# Designing a nanobody against a bacterial methylated-DNA–protein-cysteine methyltransferase

Target sequence: MIEWSEMDSPLGVLYLAQSGAGLCRLTFGGTEDDFRALLPSRAKSRRNPDALGDARKQLDAYFGGSQVRFRLPVDLGEMTCFQQRVLRRASAIPAGELRSYGELARDVGSPRASRAVGQALGRNPVPIVVPCHRVVGSDGKLTGYSGARGIESKRWLLRFEGAPLGEAPHG

Starting nanobody, the binder: DVQLVESGGGLVQPGGSLRLSCAASESVVRFNSMAWYRQGPGEQRELVAVINPQDNIVYADSVKGRFTISRDNAKNMVYLLMSNLRPEDTAVYYCNRLGKKPWGQGTQVTVSS

Here is the predicted structure of the unmutated complex.
């Protein structure tokens, strides 16, 4: 059973889904139909705002400016082991800080895999909560972002977090 | 219950300036992301500017370079300095703790010759 809900945000309506193992999908800048199409077709789903209450509260606190470190279970079970390692390492990047794709590649033990790191981050099913937007090119330039509005959403989140846009990250 | 009261709206000619103020009933400005929104006739409410507790600021593209959000934590006030106003800026302007209900009454800004 997949349970889902929506909430308002500065990026438009967020849609959130969770499985028995944790948060498994977050989208923004699209429609409810776009979001529901991303849920597993074999799983039954239902709207249940109360089930998503903790996630919605922590997202409210994030946009409210409390600099919340998310304490939410995240279900990455559809991803490969490498992809899960990349997303878990990205989850450790504090708000206001940046890392390069190469830095993450080194951190997950695959120092020459910067391109594969970018691909794993592009498959992130729960952006914002898993902060893939905090990973940038080694020159500090923003590259693609798989979320709606692409680079604009990434830039918004980084400015909101106070990250040093346009400066090279360390490593 | 936090109350936010918007003021400073009015009628202004194109190219003019206005300064909107937002007074909070409690000491919330220091600890919250504060935002200005606007809603034109028959339109959806849109985010205009946000300032978070760390003074990080984001503007809507439509107002970037013309509007300046600021705050005074000691007075528990948020401001929106609007310059080079255009007819398209005509709207009711609302101050809000970034997406939190309820909304205040707002302050009307009308840009017309």
């Amino acid at each position: 059973m997949i349970e889902w809900s929506e909430m308002d945000s500065p990026l438009g309506v967020l849609y959130l889904a969770q499985s028995g193992a944790g948060l498994c999908r977050l989208t923004f800048g699209g429609t409810e139909d776009d979001f529901r199409a991303l849920l597993p077709s074999r799983a039954k789903s239902r709207r249940n705002p109360d089930a998503l209450g903790d996630a919605r509260k922590q997202l409210d606190a994030y946009f409210g400016g409390s600099q919340v470190r998310f304490r939410l279970p995240v279900d990455l079970g559809e991803m490969t082991c490498f992809q899960q390692r990349v997303l878990r390492r990205a989850s450790a990047i504090p708000a206001g800080e940046l890392r390069s794709y190469g830095e993450l590649a080194r951190d997950v033990g695959s120092p020459r895999a910067s391109r594969a790191v970018g691909q794993a981050l592009g498959r992130n099913p729960v952006p914002i909560v898993v902060p893939c937007h905090r990973v940038v090119g080694s020159d500090g330039k923003l590259t693609g972002y798989s979320g709606a509005r692409g680079i604009e959403s990434k830039r918004w989140l980084l400015r909101f977090e106070g990250a040093p846009l346009g400066e090279a990250p360390h490593g | 219950d936090v109350q936010l009261v918007e003021s400073g709206g009015g009628l202004v000619q194109p190219g003019g300036s206005l300064r909107l103020s937002c007074a909070a009933s409690e000491s919330v400005v220091r600890f919250n992301s504060m935002a200005w929104y606007r809603q034109g006739p028959g339109e959806q409410r849109e985010l205009v500017a946000v300032i978070n507790p760390q003074d990080n600021i984001v503007y809507a593209d439509s107002v970037k370079g013309r509007f300046t959000i600021s705050r005074d934590n000691a007075k528990n006030m948020v401001y929106l300095l609007m310059s080079n106003l255009r007819p398209e800026d005509t709207a009711v302007y609302y101050c809000n703790r970034l997406g939190k209900k309820p909304w205040g009454q707002g302050t009307q800004v009308t840009v017309s010759s």

Numbering runs sequentially along each chain, with no antibody scheme. All structures and binding effects here, however plausible, are predictions, not measurements.

The site on the methyltransferase includes a strand and loop (D8 to P10), a helix end and loop (D60 to V68), and a later helical stretch (E152 to G162). The nanobody meets it through its binding loops, CDR1, CDR2 and CDR3. Every replacement is in the binder, and each variant is built from the best design so far.

## 1. Positions 33 and 52

The replacements are S to G at position 33 and N to F at position 52. In CDR1, S33 hydrogen-bonds to the target backbone at F63, G64 and G65. In CDR2, N52 rests against target F160 and hydrogen-bonds to its backbone.

This variant is predicted to engage the target far less strongly than the starting design, with no reliable bound arrangement. Neither new residue has a hydrogen-bonding side chain, so both anchors may be weakened.

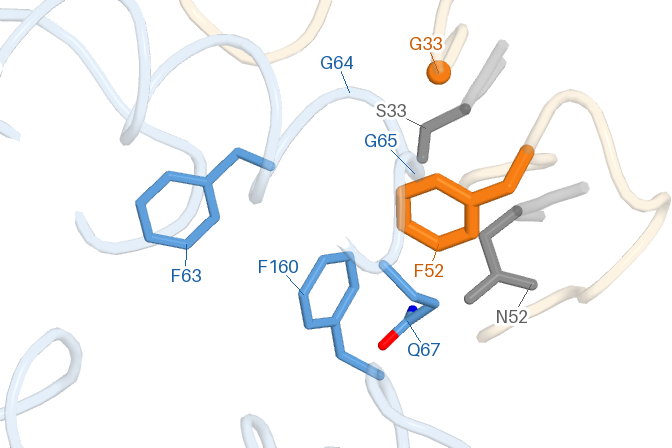
S to G at 33 and N to F at 52 near target G64 and F160, with old side chains gray, new ones orange and target residues blue. In every panel, a dashed line is a polar contact in that particular model; only those that persist from model to model count as bonds in the text.

## 2. Positions 54 and 100

Next come Q to M at position 54 and K to Q at position 100. Q54, in CDR2, hydrogen-bonds to target Q67, while K100, in CDR3, grazes target D60.

Against the starting design, this pair likely loses heavily on predicted binding, and its placement is uncertain. Methionine is a poor hydrogen bonder, and glutamine removes a positive charge near an acid. Either could matter.

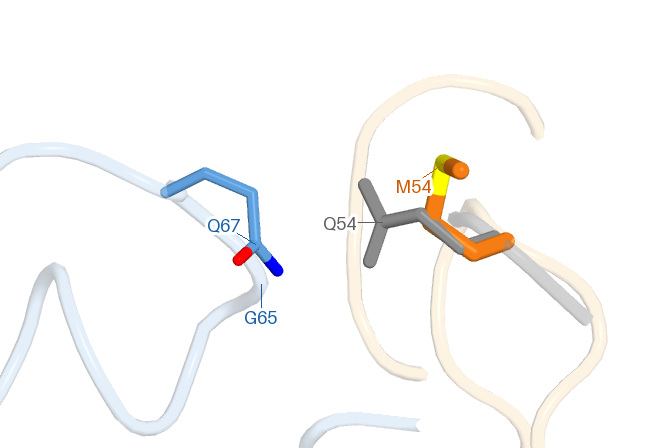
Q to M at 54, with target G65 and Q67.

## 3. Positions 32, 50 and 98

This variant has N to I at position 32, V to Y at position 50 and L to F at position 98. N32 brushes target G64, V50 lies against target F160, and L98 nestles among target P10, F63 and F160.

The binder is expected to stick far worse than the starting design, and no clear pose emerges. The added rings may crowd a hydrophobic patch that smaller side chains already fill.

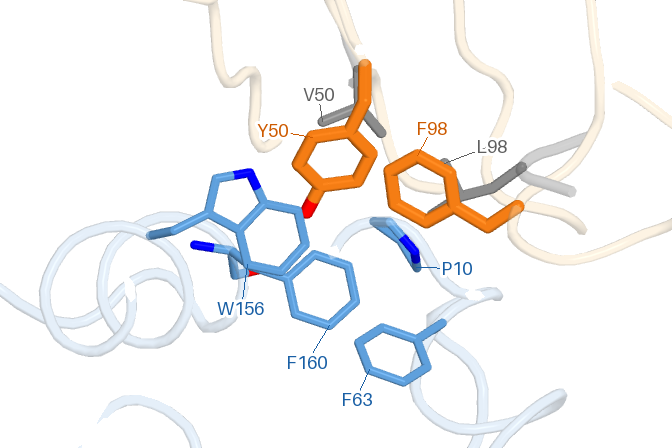
L to F at 98 and V to Y at 50, with target P10, F63, W156 and F160.

## 4. Positions 54 and 58

Here we have Q to R at position 54 and V to I at position 58. Q54 bonds to target Q67, and V58 sits against target W156, R159 and F160.

The modelled interface is less stable than the starting one. R54 now hydrogen-bonds to the target's G65 backbone, while I58 keeps valine's partners. Losing the Q67 bond or adding bulk could be responsible, but the contacts do not say which.

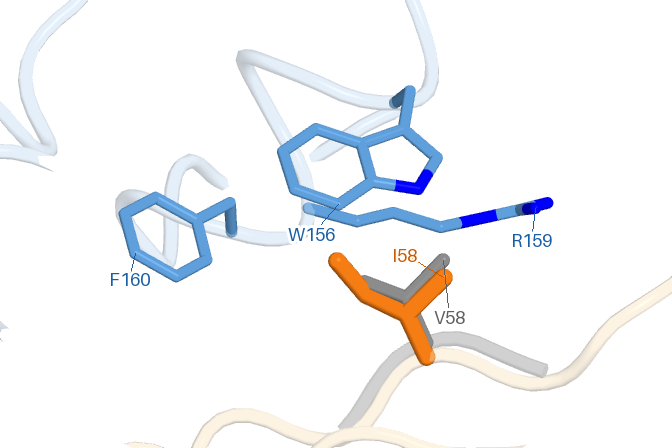
V to I at 58, with target W156, R159 and F160.

## 5. Positions 32, 52 and 56

The replacements are N to Q at position 32, N to H at position 52 and N to R at position 56. N32 skims target G64. N52 and N56 both hydrogen-bond to the target's F160 backbone, and N56 also leans on target G162.

Relative to the start, the prediction classes this variant as strongly affinity-lowering, without a dependable pose. Histidine and arginine can donate hydrogen bonds, but perhaps not with asparagine's reach and angle.

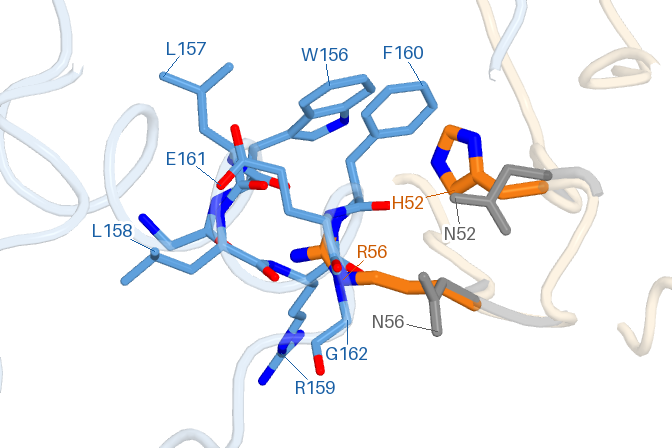
N to R at 56 and N to H at 52, overlaid on the earlier pose near target R159 to G162.

## 6. Positions 33, 52 and 56

Now come S to L at position 33, N to E at position 52 and N to T at position 56. All three original residues hydrogen-bond to target backbone, S33 around G64 and the asparagines at F160.

Computed interaction is heavily disfavoured compared with the start, and the complex is poorly defined. Exposed backbone carbonyls at helix ends suit hydrogen-bond donors, which leucine and charged glutamate side chains lack.

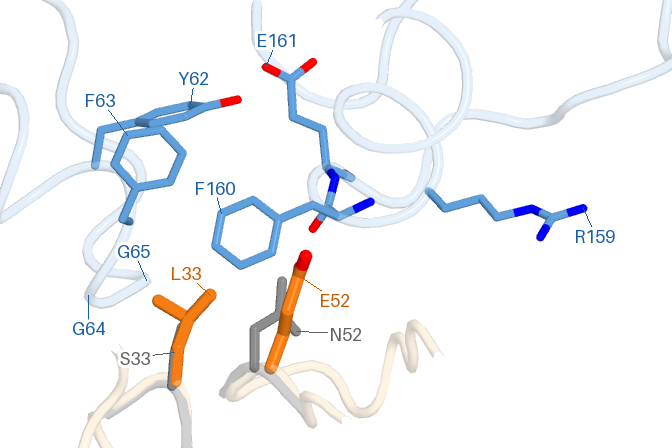
S to L at 33 and N to E at 52, overlaid on the earlier pose near target F63, G64 and F160.

## 7. Positions 52 and 56

This variant carries N to S at position 52 and N to Y at position 56, replacing both asparagines that hold the target's F160 backbone.

It is predicted to engage far more weakly than the starting design and finds no convincing placement. Both newcomers offer hydroxyls, but serine may be too short and tyrosine too long.

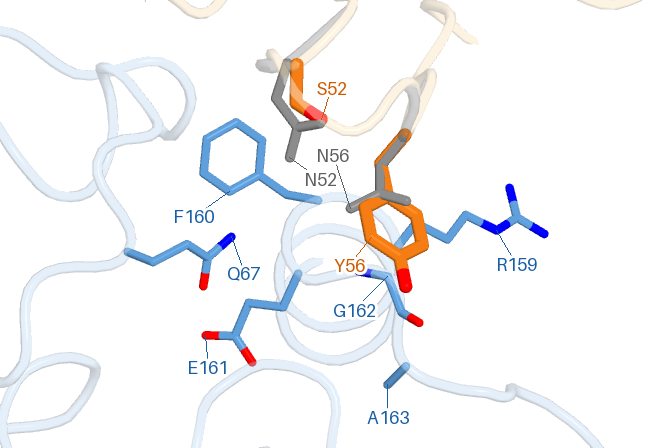
N to Y at 56 and N to S at 52, overlaid on the earlier pose near target F160 and G162.

## 8. Positions 56 and 100

The replacements are N to R at position 56 and K to T at position 100. N56 contacts target F160 and G162, and K100 just reaches target D60.

Against the start, this pair likely loses by a wide margin in modelled binding, with no settled pose. N52 alone evidently cannot compensate, though either replacement could be the cause.

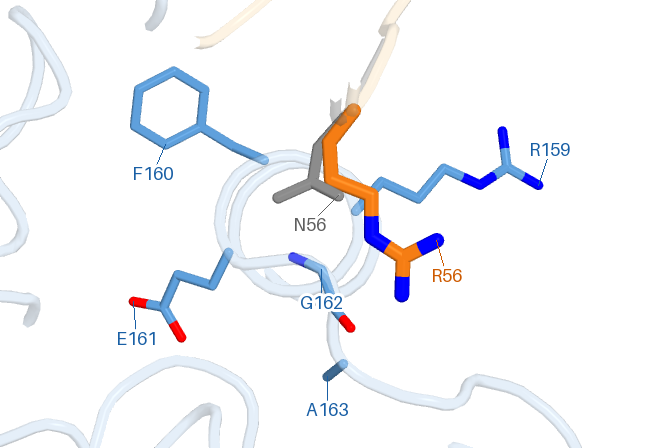
N to R at 56, overlaid on the earlier pose near target R159 to A163.

## 9. Positions 50 and 58

Next are V to W at position 50 and V to L at position 58. Both valines touch target F160, and V58 also meets target W156 and R159.

This binder is expected to stick much worse than the starting one, and its pose is unresolved. Both positions stay hydrophobic, so size or shape is the likelier problem.

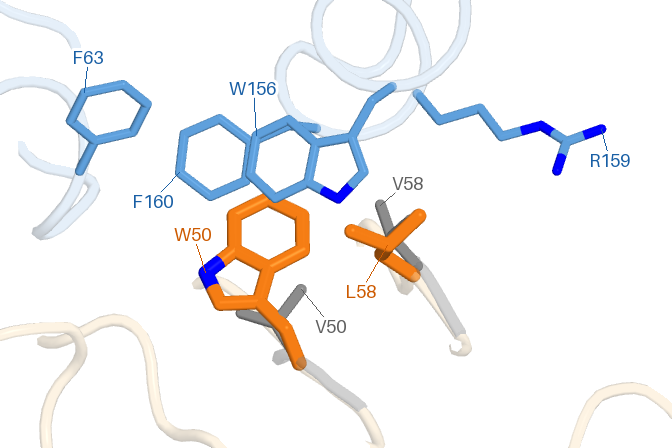
V to L at 58 and V to W at 50, overlaid on the earlier pose near target W156 and F160.

## 10. Positions 52, 56 and 98

This variant combines N to S at position 52, N to S at position 56 and L to I at position 98. The asparagines bond to the target's F160 backbone, and L98 touches target P10, F63 and F160.

The predicted interface is far less stable than at the start, with no trustworthy geometry. The serines may fall short of the backbone, and isoleucine's earlier branch may alter packing.

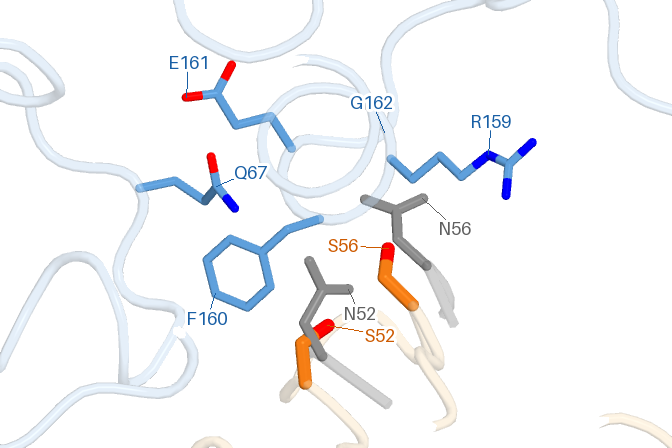
N to S at both 56 and 52, near target R159 to G162.

## 11. Positions 50 and 100

Here we have V to F at position 50 and K to I at position 100. V50 rests on target F160, and K100 lightly touches target D60.

The pair is computed to be strongly affinity-lowering relative to the start, with no credible pose. Every aromatic tried at position 50 accompanies a large loss, suggesting limited room, although the missing lysine could also contribute.

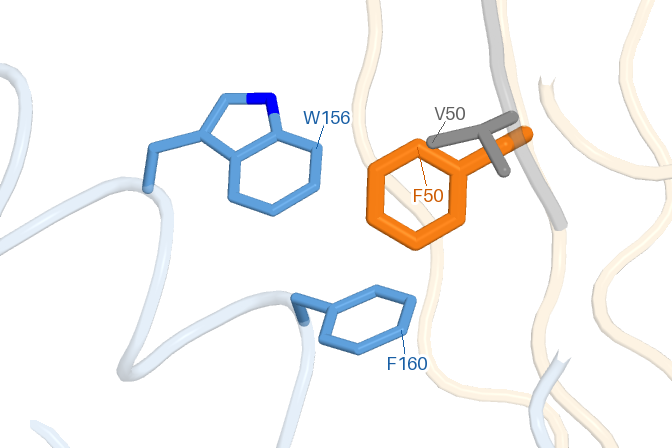
V to F at 50, with target W156 and F160.

## 12. Positions 52 and 56

The replacements are N to F at position 52 and N to D at position 56, again at the residues bonded to the target's F160 backbone.

Predicted interaction is sharply disfavoured against the start, and docking is uncertain. Aspartate keeps asparagine's shape but swaps its donor group for a negative charge, so both backbone bonds may be lost.

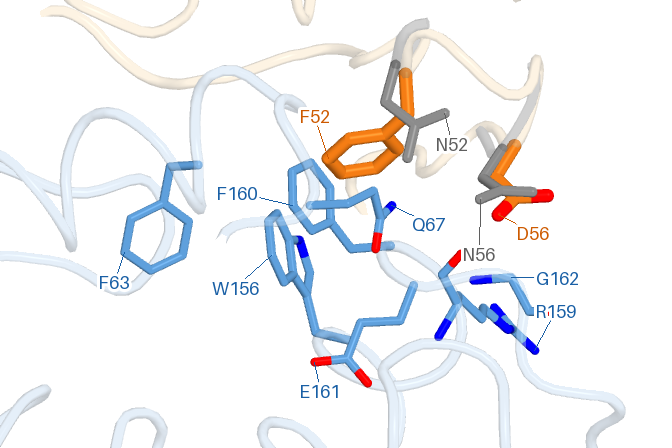
N to D at 56 and N to F at 52, overlaid on the earlier pose near target F160 and G162.

## 13. Positions 54 and 99

This variant has Q to R at position 54 and G to L at position 99. Q54 bonds to target Q67, while G99, in CDR3, has no lasting target contact.

It is predicted to engage far more strongly than the starting design and becomes the best design so far, with both replacements carried forward. R54 bonds to the target's G65 backbone, and L99 packs against target D8 and S9. Leucine plausibly helps by covering surface that glycine left open. R54 made the same bond in variant 4 without a net gain, which points toward L99, but neither replacement is tested alone.

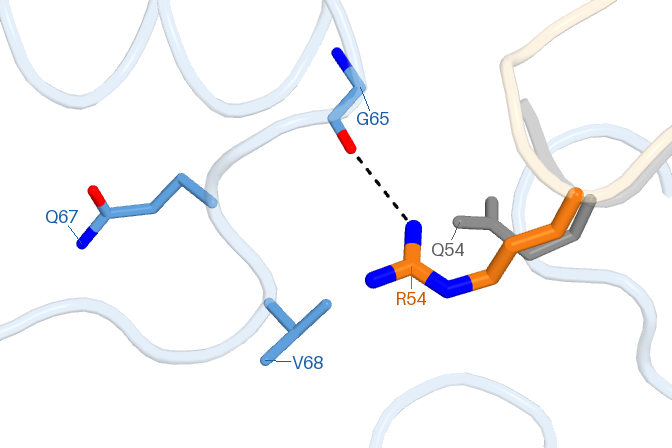
Q to R at 54, with target G65, Q67 and V68.

## 14. Positions 28, 31 and 57

The replacements are V to I at position 28, F to H at position 31 and I to L at position 57. V28 has no consistent target contact, F31 brushes target G64, and I57 brushes target R159.

Against variant 13, this trio likely wins on predicted binding, and all three are kept in the new best design so far. The new residues remain just as peripheral, while L99 trades target D8 for P10. The loops may settle differently, but direct contacts do not explain the gain.

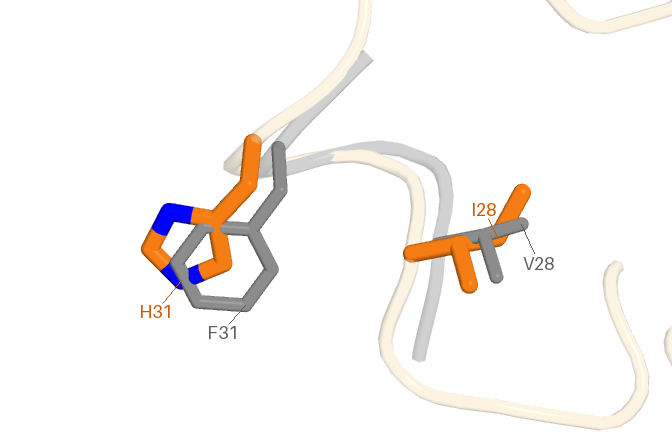
F to H at 31 and V to I at 28, with no target residue close enough to draw.

## 15. Positions 54, 58 and 99

Now come R to A at position 54, V to L at position 58 and L to A at position 99. R54 bonds to the target's G65 backbone, V58 touches target W156, R159 and F160, and L99 covers target S9, P10 and F63.

This binder is expected to stick far worse than variant 14. A54 makes no steady contact, A99 no longer reaches F63, and L58 keeps the same partners. Binder V50 and N52 lose their packing against target F160, and N56 loses target G162. New contacts, from binder L98 to target F160 and a salt bridge from binder K101 to target D8, apparently cannot offset this loosening.

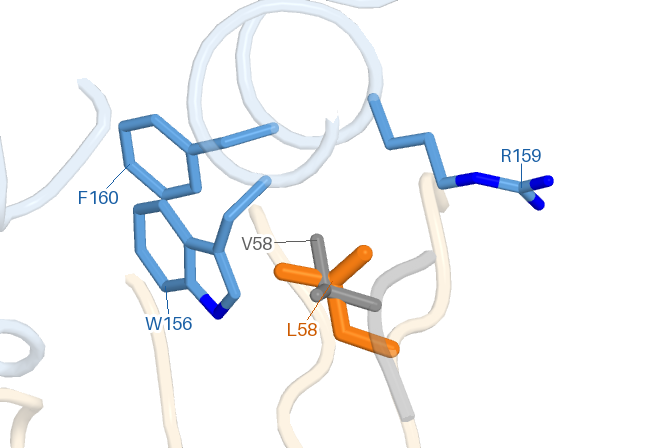
V to L at 58, with target W156, R159 and F160.

## 16. Positions 33 and 58

The replacements are S to D at position 33 and V to P at position 58. S33 bonds to the target backbone at F63 and G64, and V58 lies against target W156, R159 and F160.

The modelled interface is much less stable than in variant 14, with no well-defined pose. Aspartate may repel backbone carbonyls, and proline may distort the binder's strand.

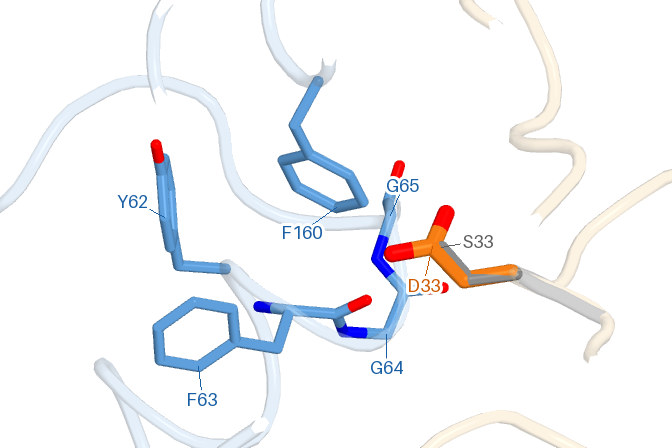
S to D at 33, overlaid on the earlier pose near target F63, G64 and G65.

## 17. Positions 54 and 56

This variant has R to S at position 54 and N to D at position 56. These residues bond to the target backbone at G65 and F160, respectively.

The prediction marks it as strongly affinity-lowering against variant 14, and its placement is unreliable. Serine probably cannot match arginine's reach, and aspartate lacks asparagine's donor.

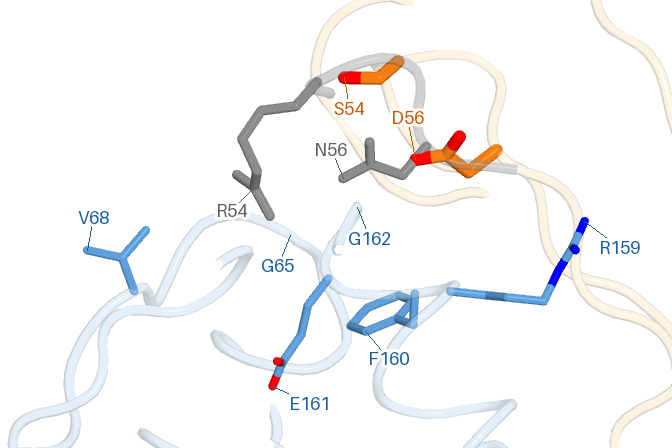
N to D at 56 and R to S at 54, near target G65, F160 and G162.

## What this target wants from a binder

The overall best is variant 14, which carries I28, H31, R54, L57 and L99. Its interface is confidently modelled, and its predicted binding is far better than the start's.

Final sequence: DVQLVESGGGLVQPGGSLRLSCAASESIVRHNSMAWYRQGPGEQRELVAVINPRDNLVYADSVKGRFTISRDNAKNMVYLLMSNLRPEDTAVYYCNRLLKKPWGQGTQVTVSS

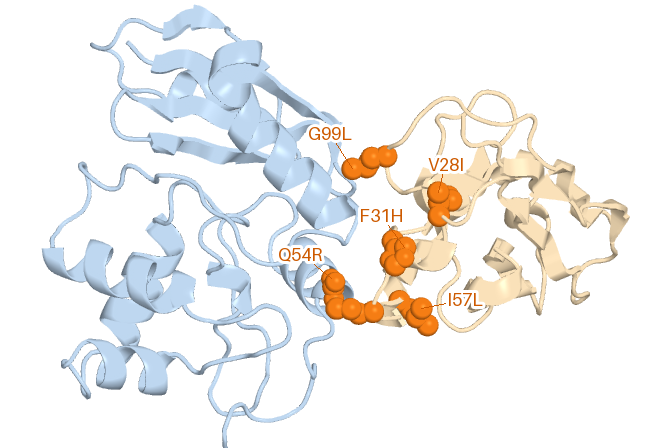
The whole final complex, with the target pale blue, the binder pale orange and side chains that differ from the start as orange spheres.

The predictions favor hydrogen-bond donors of the right length facing the target's backbone: binder S33 at F63 and G64, N52 and N56 at F160, and R54 at G65.

They also favor modest aliphatic side chains on the hydrophobic surface. Binder V50 and V58 pack around target F160, L98 meets target P10 and F63, and L99 extends that cover to target S9. Lysine seems worth keeping at binder position 100, where it ends up in a salt bridge with target D60. Binder D61 and K64 remain near like charges, target E152 and R159 respectively, and are untested.

The predictions argue against aromatics at binder positions 50 and 98, acids at 33, 52 and 56, departures from valine at 58, and short side chains at 54 and 99. Because every variant combines replacements, these preferences are inferences. Overall, they favor preserving the backbone bonds and snug core while extending contact at its edge.